The surface this binder covers lies on the sarcoplasmic calcium-binding protein of the mussel Mytilus. It centers on a helix that displays a valine and a leucine among polar side chains, with charged residues in the following loop and near the end of the chain. The binder, a 63-residue minibinder, began with two helices laid across that patch.

Target sequence: MDYLKKKWALWYRSLDVNHDGSVSFDDVKECQRKFVELNQLTSEKIEQIRADVEKWWTTFILPSKDATVTMEKFLEKLAEEYKSDKGAFVQKMNTCFSTILNVFDTNADREISVEELIISFKAFGQDNEKLIRQNFVLMEPKNETVPLQQVVNAWVQFTTCADETKKDVIRDSFE

Starting binder: QPPRYSEADVYDLVKDYRDEIYEAIRRSPEDREFYQRAVDALNRKEFDEAMEILEEFLRRISQ

In silico complex, binder last:
């Protein structure tokens, strides 16, 4: 439990994109802005991407556009969901990370490049490029990409595996 | 002077020693910095350099 809460706290700190100590719709706007800027997207794709990013945040992170979520409330909610029905929690995490990684897979080929992975962390306020490149090499890429589902599985392990002796690439991508 | 190694050769070596690399860089900041030199060379598409650094790294962590 304490190990899972440590990993969930790392996730929360990335969700606090503007680093103001809480998670709110301001973080959604900052995430959208960073993602659009880093991908140099066209105007038509920008509108769709912003909508998809907002939908993800309001589906999985924020109970409403007006909500503010503290670290404490975030951890309490995840712990309650995990304890209530672990199988359902795992499925929710799989859907959660599949949804956002499909948004980051801008060419829709179901492969994730190291550049897309770096952009995904930067859009969530994490500038860990060297660490991500180190860990990406260990993910056994082929043609400089990994399957999108491999990255989803890594995030699901990060949020659901309580065994700290297991390798955890996402945990190791945070400073 | 033609290159001796390809990108695939570098990744094949990483694959063969993935667990050892992972454990070494988790436990030792020095080993992590050494490994970073191989990763930097790989990012620059300098595969012969990456192989030389990686082979030295692997020898180092095997004691």
């Amino acid at each position: 439990m304490d190990y899972l809460k440590k990993k969930w706290a790392l996730w929360y700190r990335s969700l606090d994109v503007n680093h103001d100590g809480s998670v709110s719709f301001d973080d959604v706007k900052e995430c959208q802005r960073k993602f659009v800027e880093l991908n140099q997207l066209t105007s038509e794709k920008i509108e769709q991407i912003r909508a998809d990013v907002e939908k993800w945040w309001t589906t999985f992170i924020l109970p409403s556009k007006d909500a503010t979520v503290t670290m404490e409330k975030f951890l309490e909610k995840l712990a309650e969901e995990y304890k209530s029905d672990k199988g359902a929690f795992v499925q929710k995490m799989n859907t959660c990370f599949s949804t956002i990684l499909n948004v980051f897979d801008t060419n829709a080929d179901r492969e994730i490049s190291v550049e897309e992975l770096i952009i995904s962390f930067k859009a969530f306020g994490q500038d860990n490029e060297k660490l991500i490149r180190q860990n990406f090499v260990l993910m056994e890429p082929k043609n400089e990409t990994v399957p999108l589902q491999q990255v989803v599985n890594a995030w699901v392990q990060f949020t659901t595996c309580a065994d700290e002796t297991k390798k955890d690439v996402i945990r190791d991508s945070f400073e | 002077q033609p290159p001796r190694y390809s990108e695939a050769d570098v990744y094949d070596l990483v694959k063969d020693y993935r667990d050892e690399i992972y454990e070494a860089i988790r436990r030792s900041p020095e080993d992590r910095e050494f490994y970073q030199r191989a990763v930097d060379a790989l990012n620059r598409k300098e595969f012969d350099e990456a192989m030389e650094i990686l082979e030295e790294f692997l020898r180092r962590i095997s004691q």

All structures and binding changes here were predicted by computer, and none was observed in an experiment. Each step changed the running best and was compared with it. Residues numbered above 100 belong to the target, and the rest to the binder.

## Step 1: Arg26Tyr

Arg26, on the binder's first helix, formed a salt bridge with the target's Asp172 while lying near the like-charged Arg171. The prediction was that Arg26Tyr would render the binder far less potent, and it was dropped. The variant could not be placed on the target with confidence, leaving no contacts to interpret. A bulky ring may be a poor fit for this charged edge.

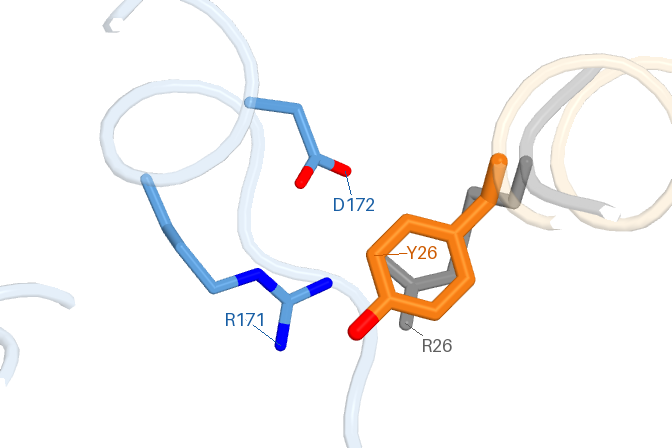
Arg26Tyr beside Arg171 and Asp172, with the old side chain in gray, the new one in orange and target residues in blue. The close-ups each come from a single predicted structure, whose polar contacts are dashed; the description keeps to bonds found in a majority of the models.

## Step 2: Arg18Gln

Arg18, midway along the first helix, lay against Leu138 and Glu140, hydrogen-bonding to the backbone of the former and forming a salt bridge with the latter. It also sat near the positive Lys167. With Arg18Gln in place, predicted binding stayed about level, so arginine remained. Glutamine kept the backbone bond and hydrogen-bonded to both Glu140 and Lys167. Losing an attraction and a repulsion together may have evened out.

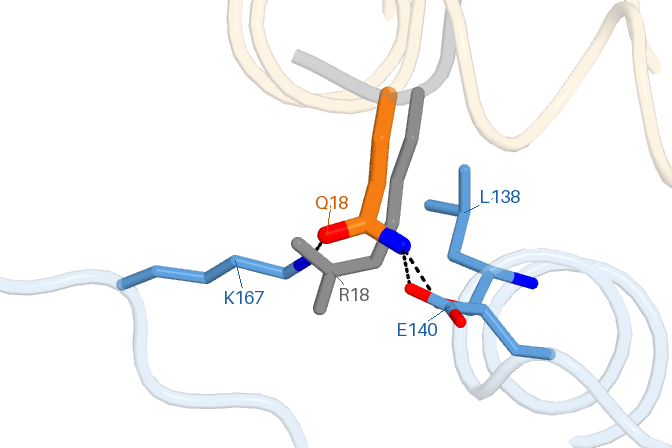
Arg18Gln with the target's Leu138, Glu140 and Lys167.

## Step 3: Tyr22Phe

One turn along, Tyr22 rested on Leu138 and Lys167 and hydrogen-bonded to Arg171, Asp172 and the backbone of Asp168. Tyr22Phe appeared detrimental to predicted binding and was set aside. The ring still met Leu138 and Lys167 and added Val169, but the hydrogen bonds vanished. Since phenylalanine lacks only the hydroxyl, that group was probably what suited tyrosine to this polar corner.

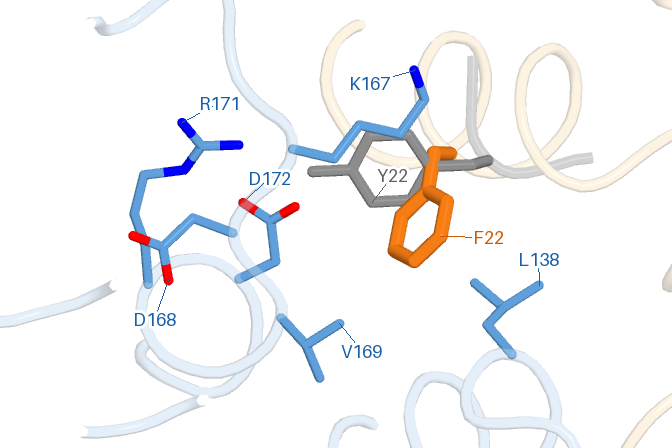
Tyr22Phe among Leu138, Lys167, Asp168, Val169, Arg171 and Asp172.

## Step 4: Val39Leu

Val39, on the second helix, nestled against Arg133, Gln134 and Val137. With Val39Leu engineered in, the target was expected to find the binder a far looser partner, so valine stayed. No reliable bound arrangement emerged. There may simply have been no room for a longer side chain where the two helices met.

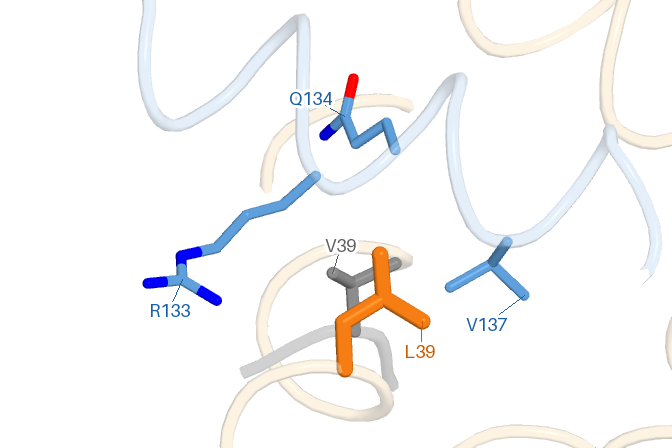
Val39Leu facing Arg133, Gln134 and Val137.

## Step 5: Arg32Gln

Earlier in the second helix, Arg32 made a hydrogen bond to Gln134. With Arg32Gln, computed binding came out stronger, and this became the running best. Position 32 now bonded to Gln134 through both its side chain and its backbone, although Arg18 lost some contacts. The shorter, neutral amide may have allowed a closer pairing with the target's glutamine.

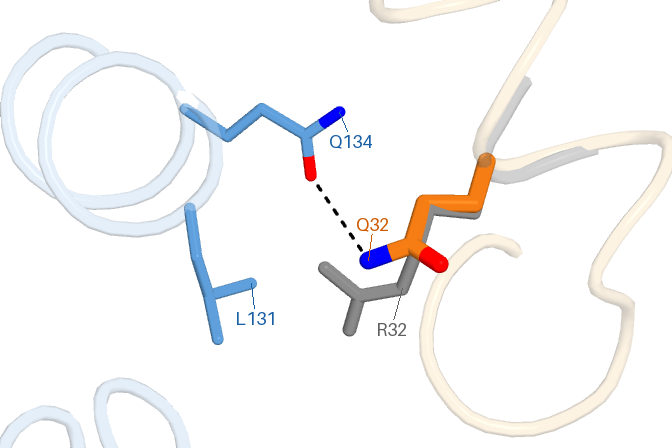
Arg32Gln near Leu131 and Gln134.

## Step 6: Tyr11Val

Tyr11, early in the first helix, covered Val137 and Pro141. The model suggested that Tyr11Val would make the binder less potent, and it was not kept. Valine touched Glu140 and Pro141 but no longer reached Val137, while Arg18 and Tyr22 lost their packing against Leu138. Spanning this nonpolar patch probably takes something as large as a ring.

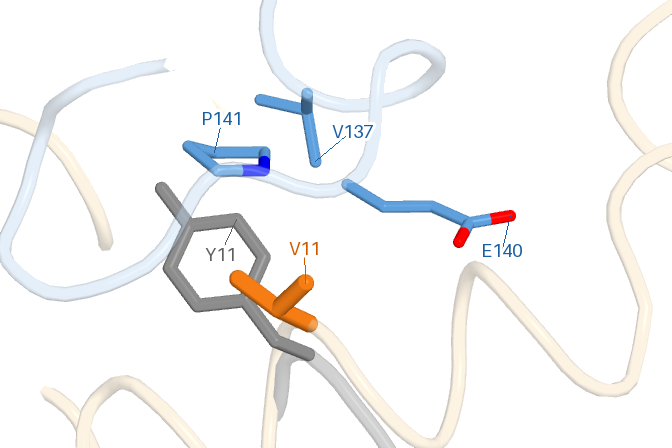
Tyr11Val over Val137, Glu140 and Pro141.

## Step 7: Ala8Gln

Ala8, also on the first helix, had no lasting contact with the target. With Ala8Gln in place, modelled binding was essentially unchanged, and alanine was retained. Glutamine found no steady partner either, suggesting that the position lay outside the working interface.

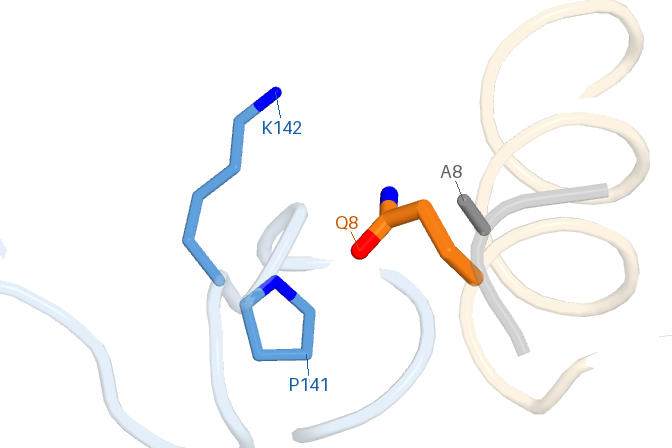
Ala8Gln with the target's Pro141 and Lys142.

## Step 8: Tyr11Phe + Asn43Phe

Tyr11 lay on Val137 and Pro141, while Asn43, late in the second helix, only grazed Arg133. Tyr11Phe + Asn43Phe appeared beneficial to predicted binding, and both changes entered the running best. Phe11 kept the same partners, and Phe43 spread across Val114, Arg133 and Val137. Elsewhere, Arg26 gave up its salt bridge to Asp172. Covering more nonpolar surface is a plausible explanation for the gain, but neither change was tested alone.

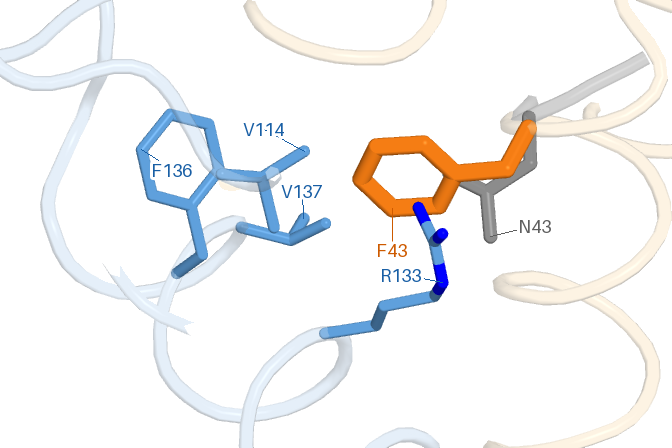
Asn43Phe against Val114, Arg133, Phe136 and Val137.

## Step 9: Arg26Ile + Tyr35Lys

Arg26 now merely sat near Arg171, and Tyr35, on the second helix, leaned on Gln134. Given Arg26Ile + Tyr35Lys, the target was predicted to find the binder a much looser partner, and the pair was discarded. The model produced no trustworthy complex. Replacing Arg26 had gone badly before, but trading the ring at 35 for a charge could also have been responsible.

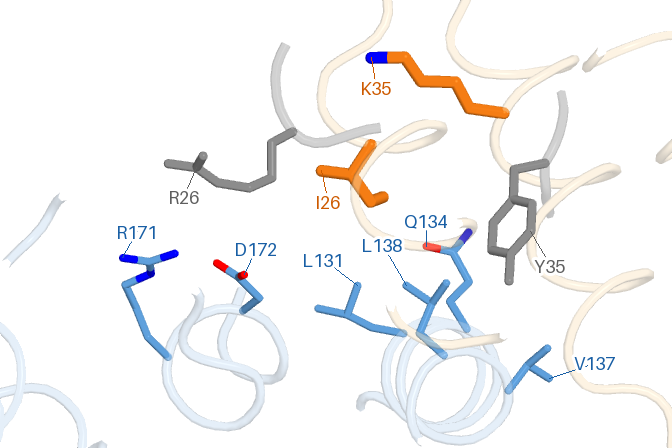
Arg26Ile + Tyr35Lys laid onto the earlier design's pose, with Leu131, Gln134, Val137, Leu138, Arg171 and Asp172.

## Step 10: Glu7Lys + Phe43Tyr

Glu7, at the start of the first helix, touched the similarly negative Glu144, and Phe43 covered Val114, Arg133 and Val137. With Glu7Lys + Phe43Tyr, predicted binding came out weaker than for the running best, so neither was adopted. Lys7 formed a salt bridge with Glu144, but the binder's Lys45 lost its own. Tyr43 kept the same neighbors. The new bridge may only have displaced the old one, or the hydroxyl may have been unwelcome on a largely nonpolar patch.

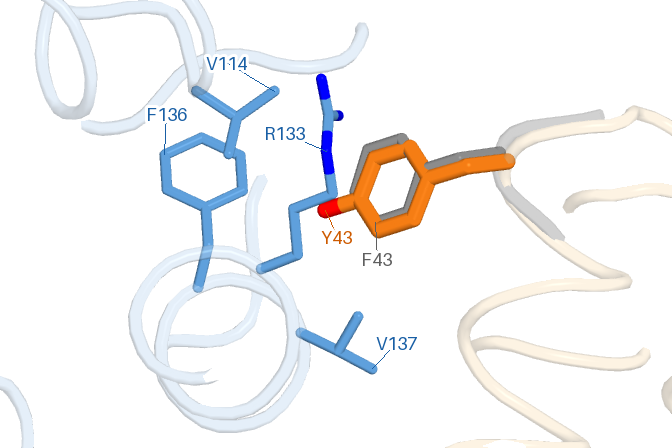
Phe43Tyr against Val114, Arg133, Phe136 and Val137.

## Step 11: Ile25Thr + Gln36Lys

Ile25, on the first helix, brushed Gln134 and Leu138. Gln36, on the second, lay against Lys130 and Gln134 and hydrogen-bonded to the latter. Ile25Thr + Gln36Lys was predicted to leave the binder far less potent and was dropped. Thr25 had no steady contact, Lys36 brought a positive charge up to Lys130, and the side-chain hydrogen bonds from positions 32 and 36 to Gln134 disappeared. Repulsion and lost bonds are likely contributors, though the threonine may share the blame.

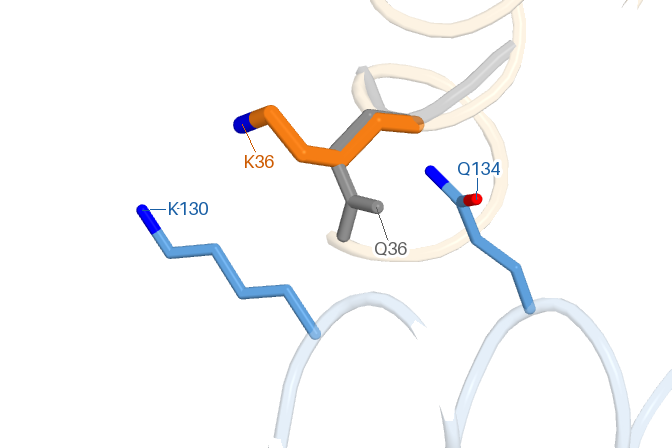
Gln36Lys beside Lys130 and Gln134.

## Step 12: Arg18Val + Phe43Ala

Arg18 rested on Leu138 and formed its salt bridge with Glu140, while Phe43 spanned Val114, Arg133 and Val137. With Arg18Val + Phe43Ala in place, computed binding fell, and the running best stood. Val18 still touched Leu138 and Glu140 but offered no polar group, and Ala43 reached only Arg133. Either loss could account for the decline.

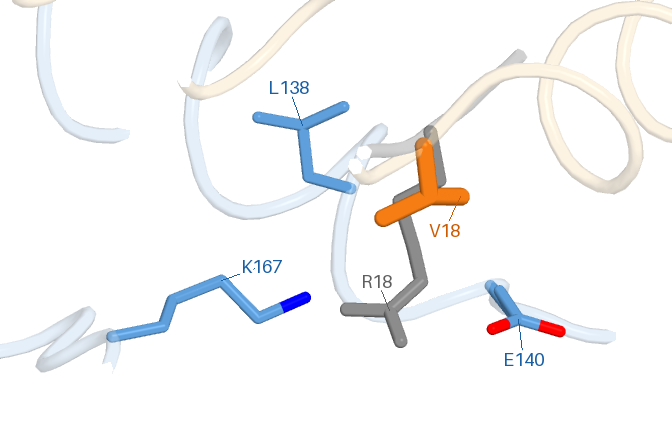
Arg18Val with Leu138, Glu140 and Lys167.

## Step 13: Lys45Leu

Lys45, in the loop after the second helix, made a salt bridge with Glu144. Lys45Leu appeared harmful to modelled binding, so lysine stayed. Leucine made no lasting contact, and no other contacts changed, which suggests that the charge pair itself was useful.

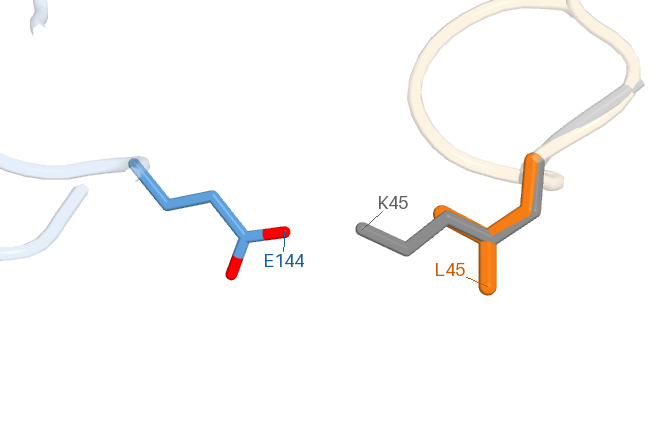
Lys45Leu near Glu144.

## Step 14: Lys15Tyr

Lys15, on the first helix, lay alongside Glu140. With Lys15Tyr built in, the target was expected to find the binder a looser partner, and the change was rejected. Tyrosine also touched Glu140, but neighboring Arg18 lost its packing against Leu138 and Glu140. The ring may have crowded that neighbor, and it removed a positive charge from beside an acidic residue.

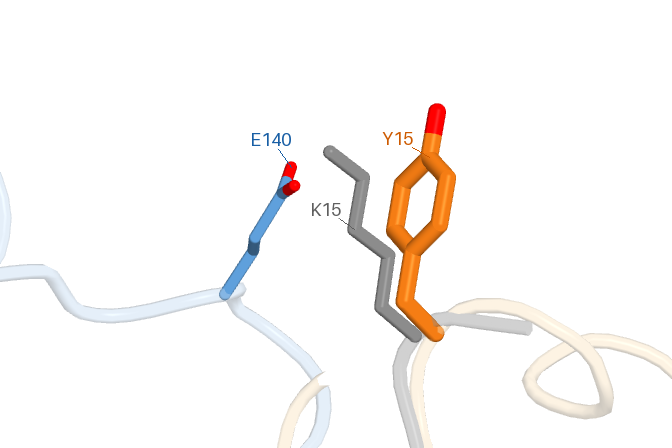
Lys15Tyr alongside Glu140.

## Step 15: Val14Ile

Val14, on the first helix, sat against Val137. With Val14Ile, predicted binding came out weaker, and valine was kept. Isoleucine touched the same residue, so the contacts do not explain the result. The space may have been too snug for an extra carbon.

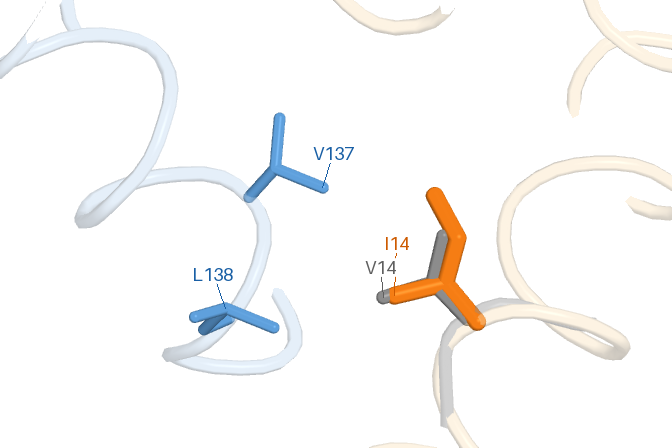
Val14Ile facing Val137 and Leu138.

## Step 16: Arg18Tyr

Arg18 still lay on Leu138, paired with Glu140 and close to Lys167. The calculation indicated that Arg18Tyr would render the binder less potent, and it was not carried forward. The ring settled against Leu138 and Lys167 with no bond to Glu140, and the binder's Ile21 lost touch with Leu138. Packing alone seemed a poor substitute for a polar link to the target's loop.

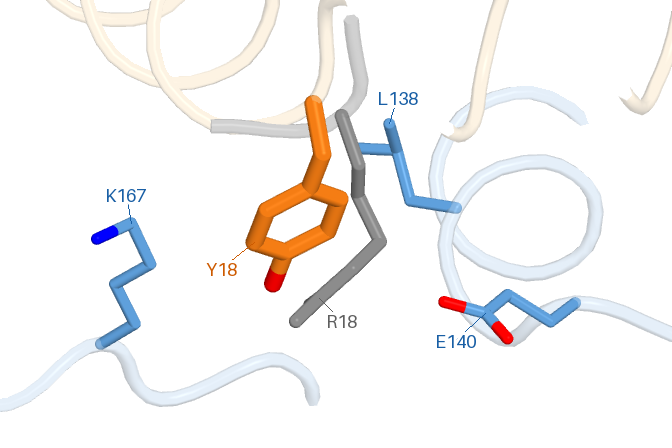
Arg18Tyr with Leu138, Glu140 and Lys167.

## Step 17: Arg18Asn

Arg18 again started with attraction to Glu140, repulsion from Lys167 and contact with Leu138. With Arg18Asn in place, predicted binding rose, giving a new running best. Asparagine hydrogen-bonded to Glu140, Lys167 and the backbone of Leu138. A neutral amide can both donate and accept hydrogen bonds, which probably suited a spot between opposite charges. Glutamine had made the same bonds in step 2 without a gain, so asparagine's shorter reach, or the changes adopted since, may have mattered.

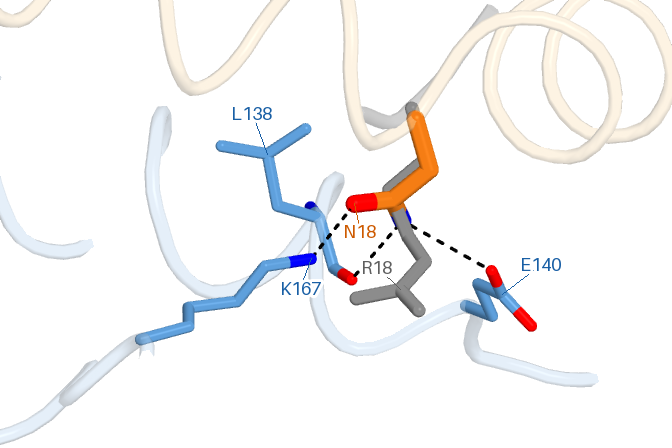
Arg18Asn with Leu138, Glu140 and Lys167.

## Step 18: Tyr35Trp

Tyr35 rested against Gln134. Tyr35Trp appeared inconsequential for predicted binding, so tyrosine remained. The larger ring reached Val137 and Leu138 as well as Gln134. The position evidently had room for it, but the contacts do not show why the extra coverage brought no gain.

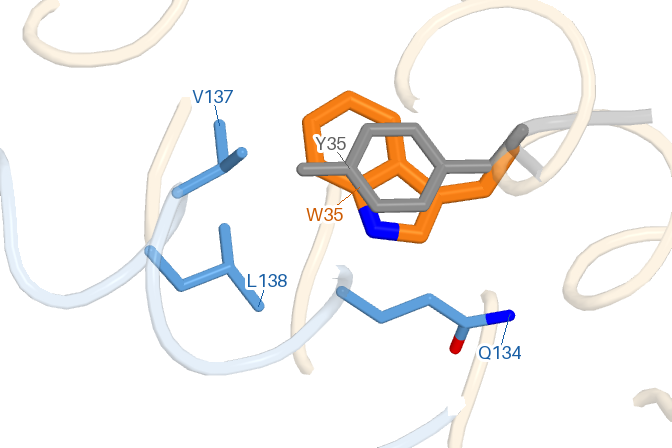
Tyr35Trp over Gln134, Val137 and Leu138.

## What this target wants

The best design overall came from step 17 and carried Tyr11Phe + Arg18Asn + Arg32Gln + Asn43Phe. It was predicted to bind far better than the starting binder, with a confidently modelled interface.

Final binder: QPPRYSEADVFDLVKDYNDEIYEAIRRSPEDQEFYQRAVDALFRKEFDEAMEILEEFLRRISQ

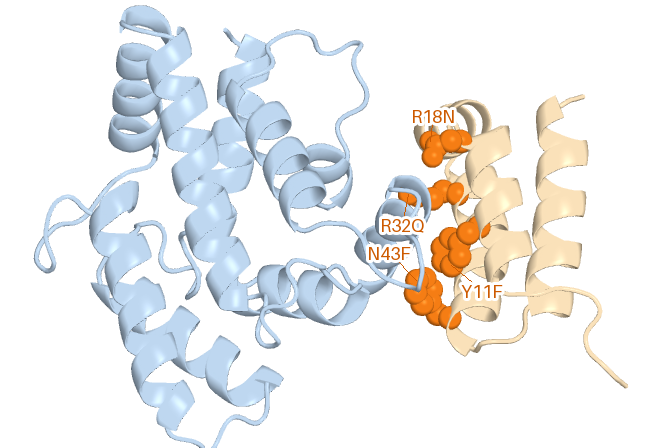
The final complex, with the target in pale blue, the binder in pale orange and the side chains that differ from the start as orange spheres.

The predictions favor a nonpolar center built around the target's Val137 and Leu138. Binder Phe11, Val14, Leu42 and Phe43 surrounded Val137, with Phe43 extending to Val114, and Ile21 met Leu138. Rings were favored at the outer positions 11 and 43, although the evidence for 43 came only from paired changes. Small valines were preferred at 14 and 39, where even one added carbon lowered predicted binding, sharply so at 39.

Around that center, the predictions favor well-matched polar groups: glutamines at 32 and 36 for Gln134, asparagine at 18 between Glu140 and Lys167, and the Tyr22 hydroxyl for Arg171 and Asp172. They also favor lysine at 15 beside Glu140 and at 45 opposite Glu144. Position 35 accepted either tyrosine or tryptophan, and Arg26 is best left alone, though its contacts do not say why.

The predictions argue against enlarging the snug valines, shrinking the rings, or replacing polar partners with side chains that only pack. A positive charge facing Lys130 also looks risky, though it was tried only alongside another change.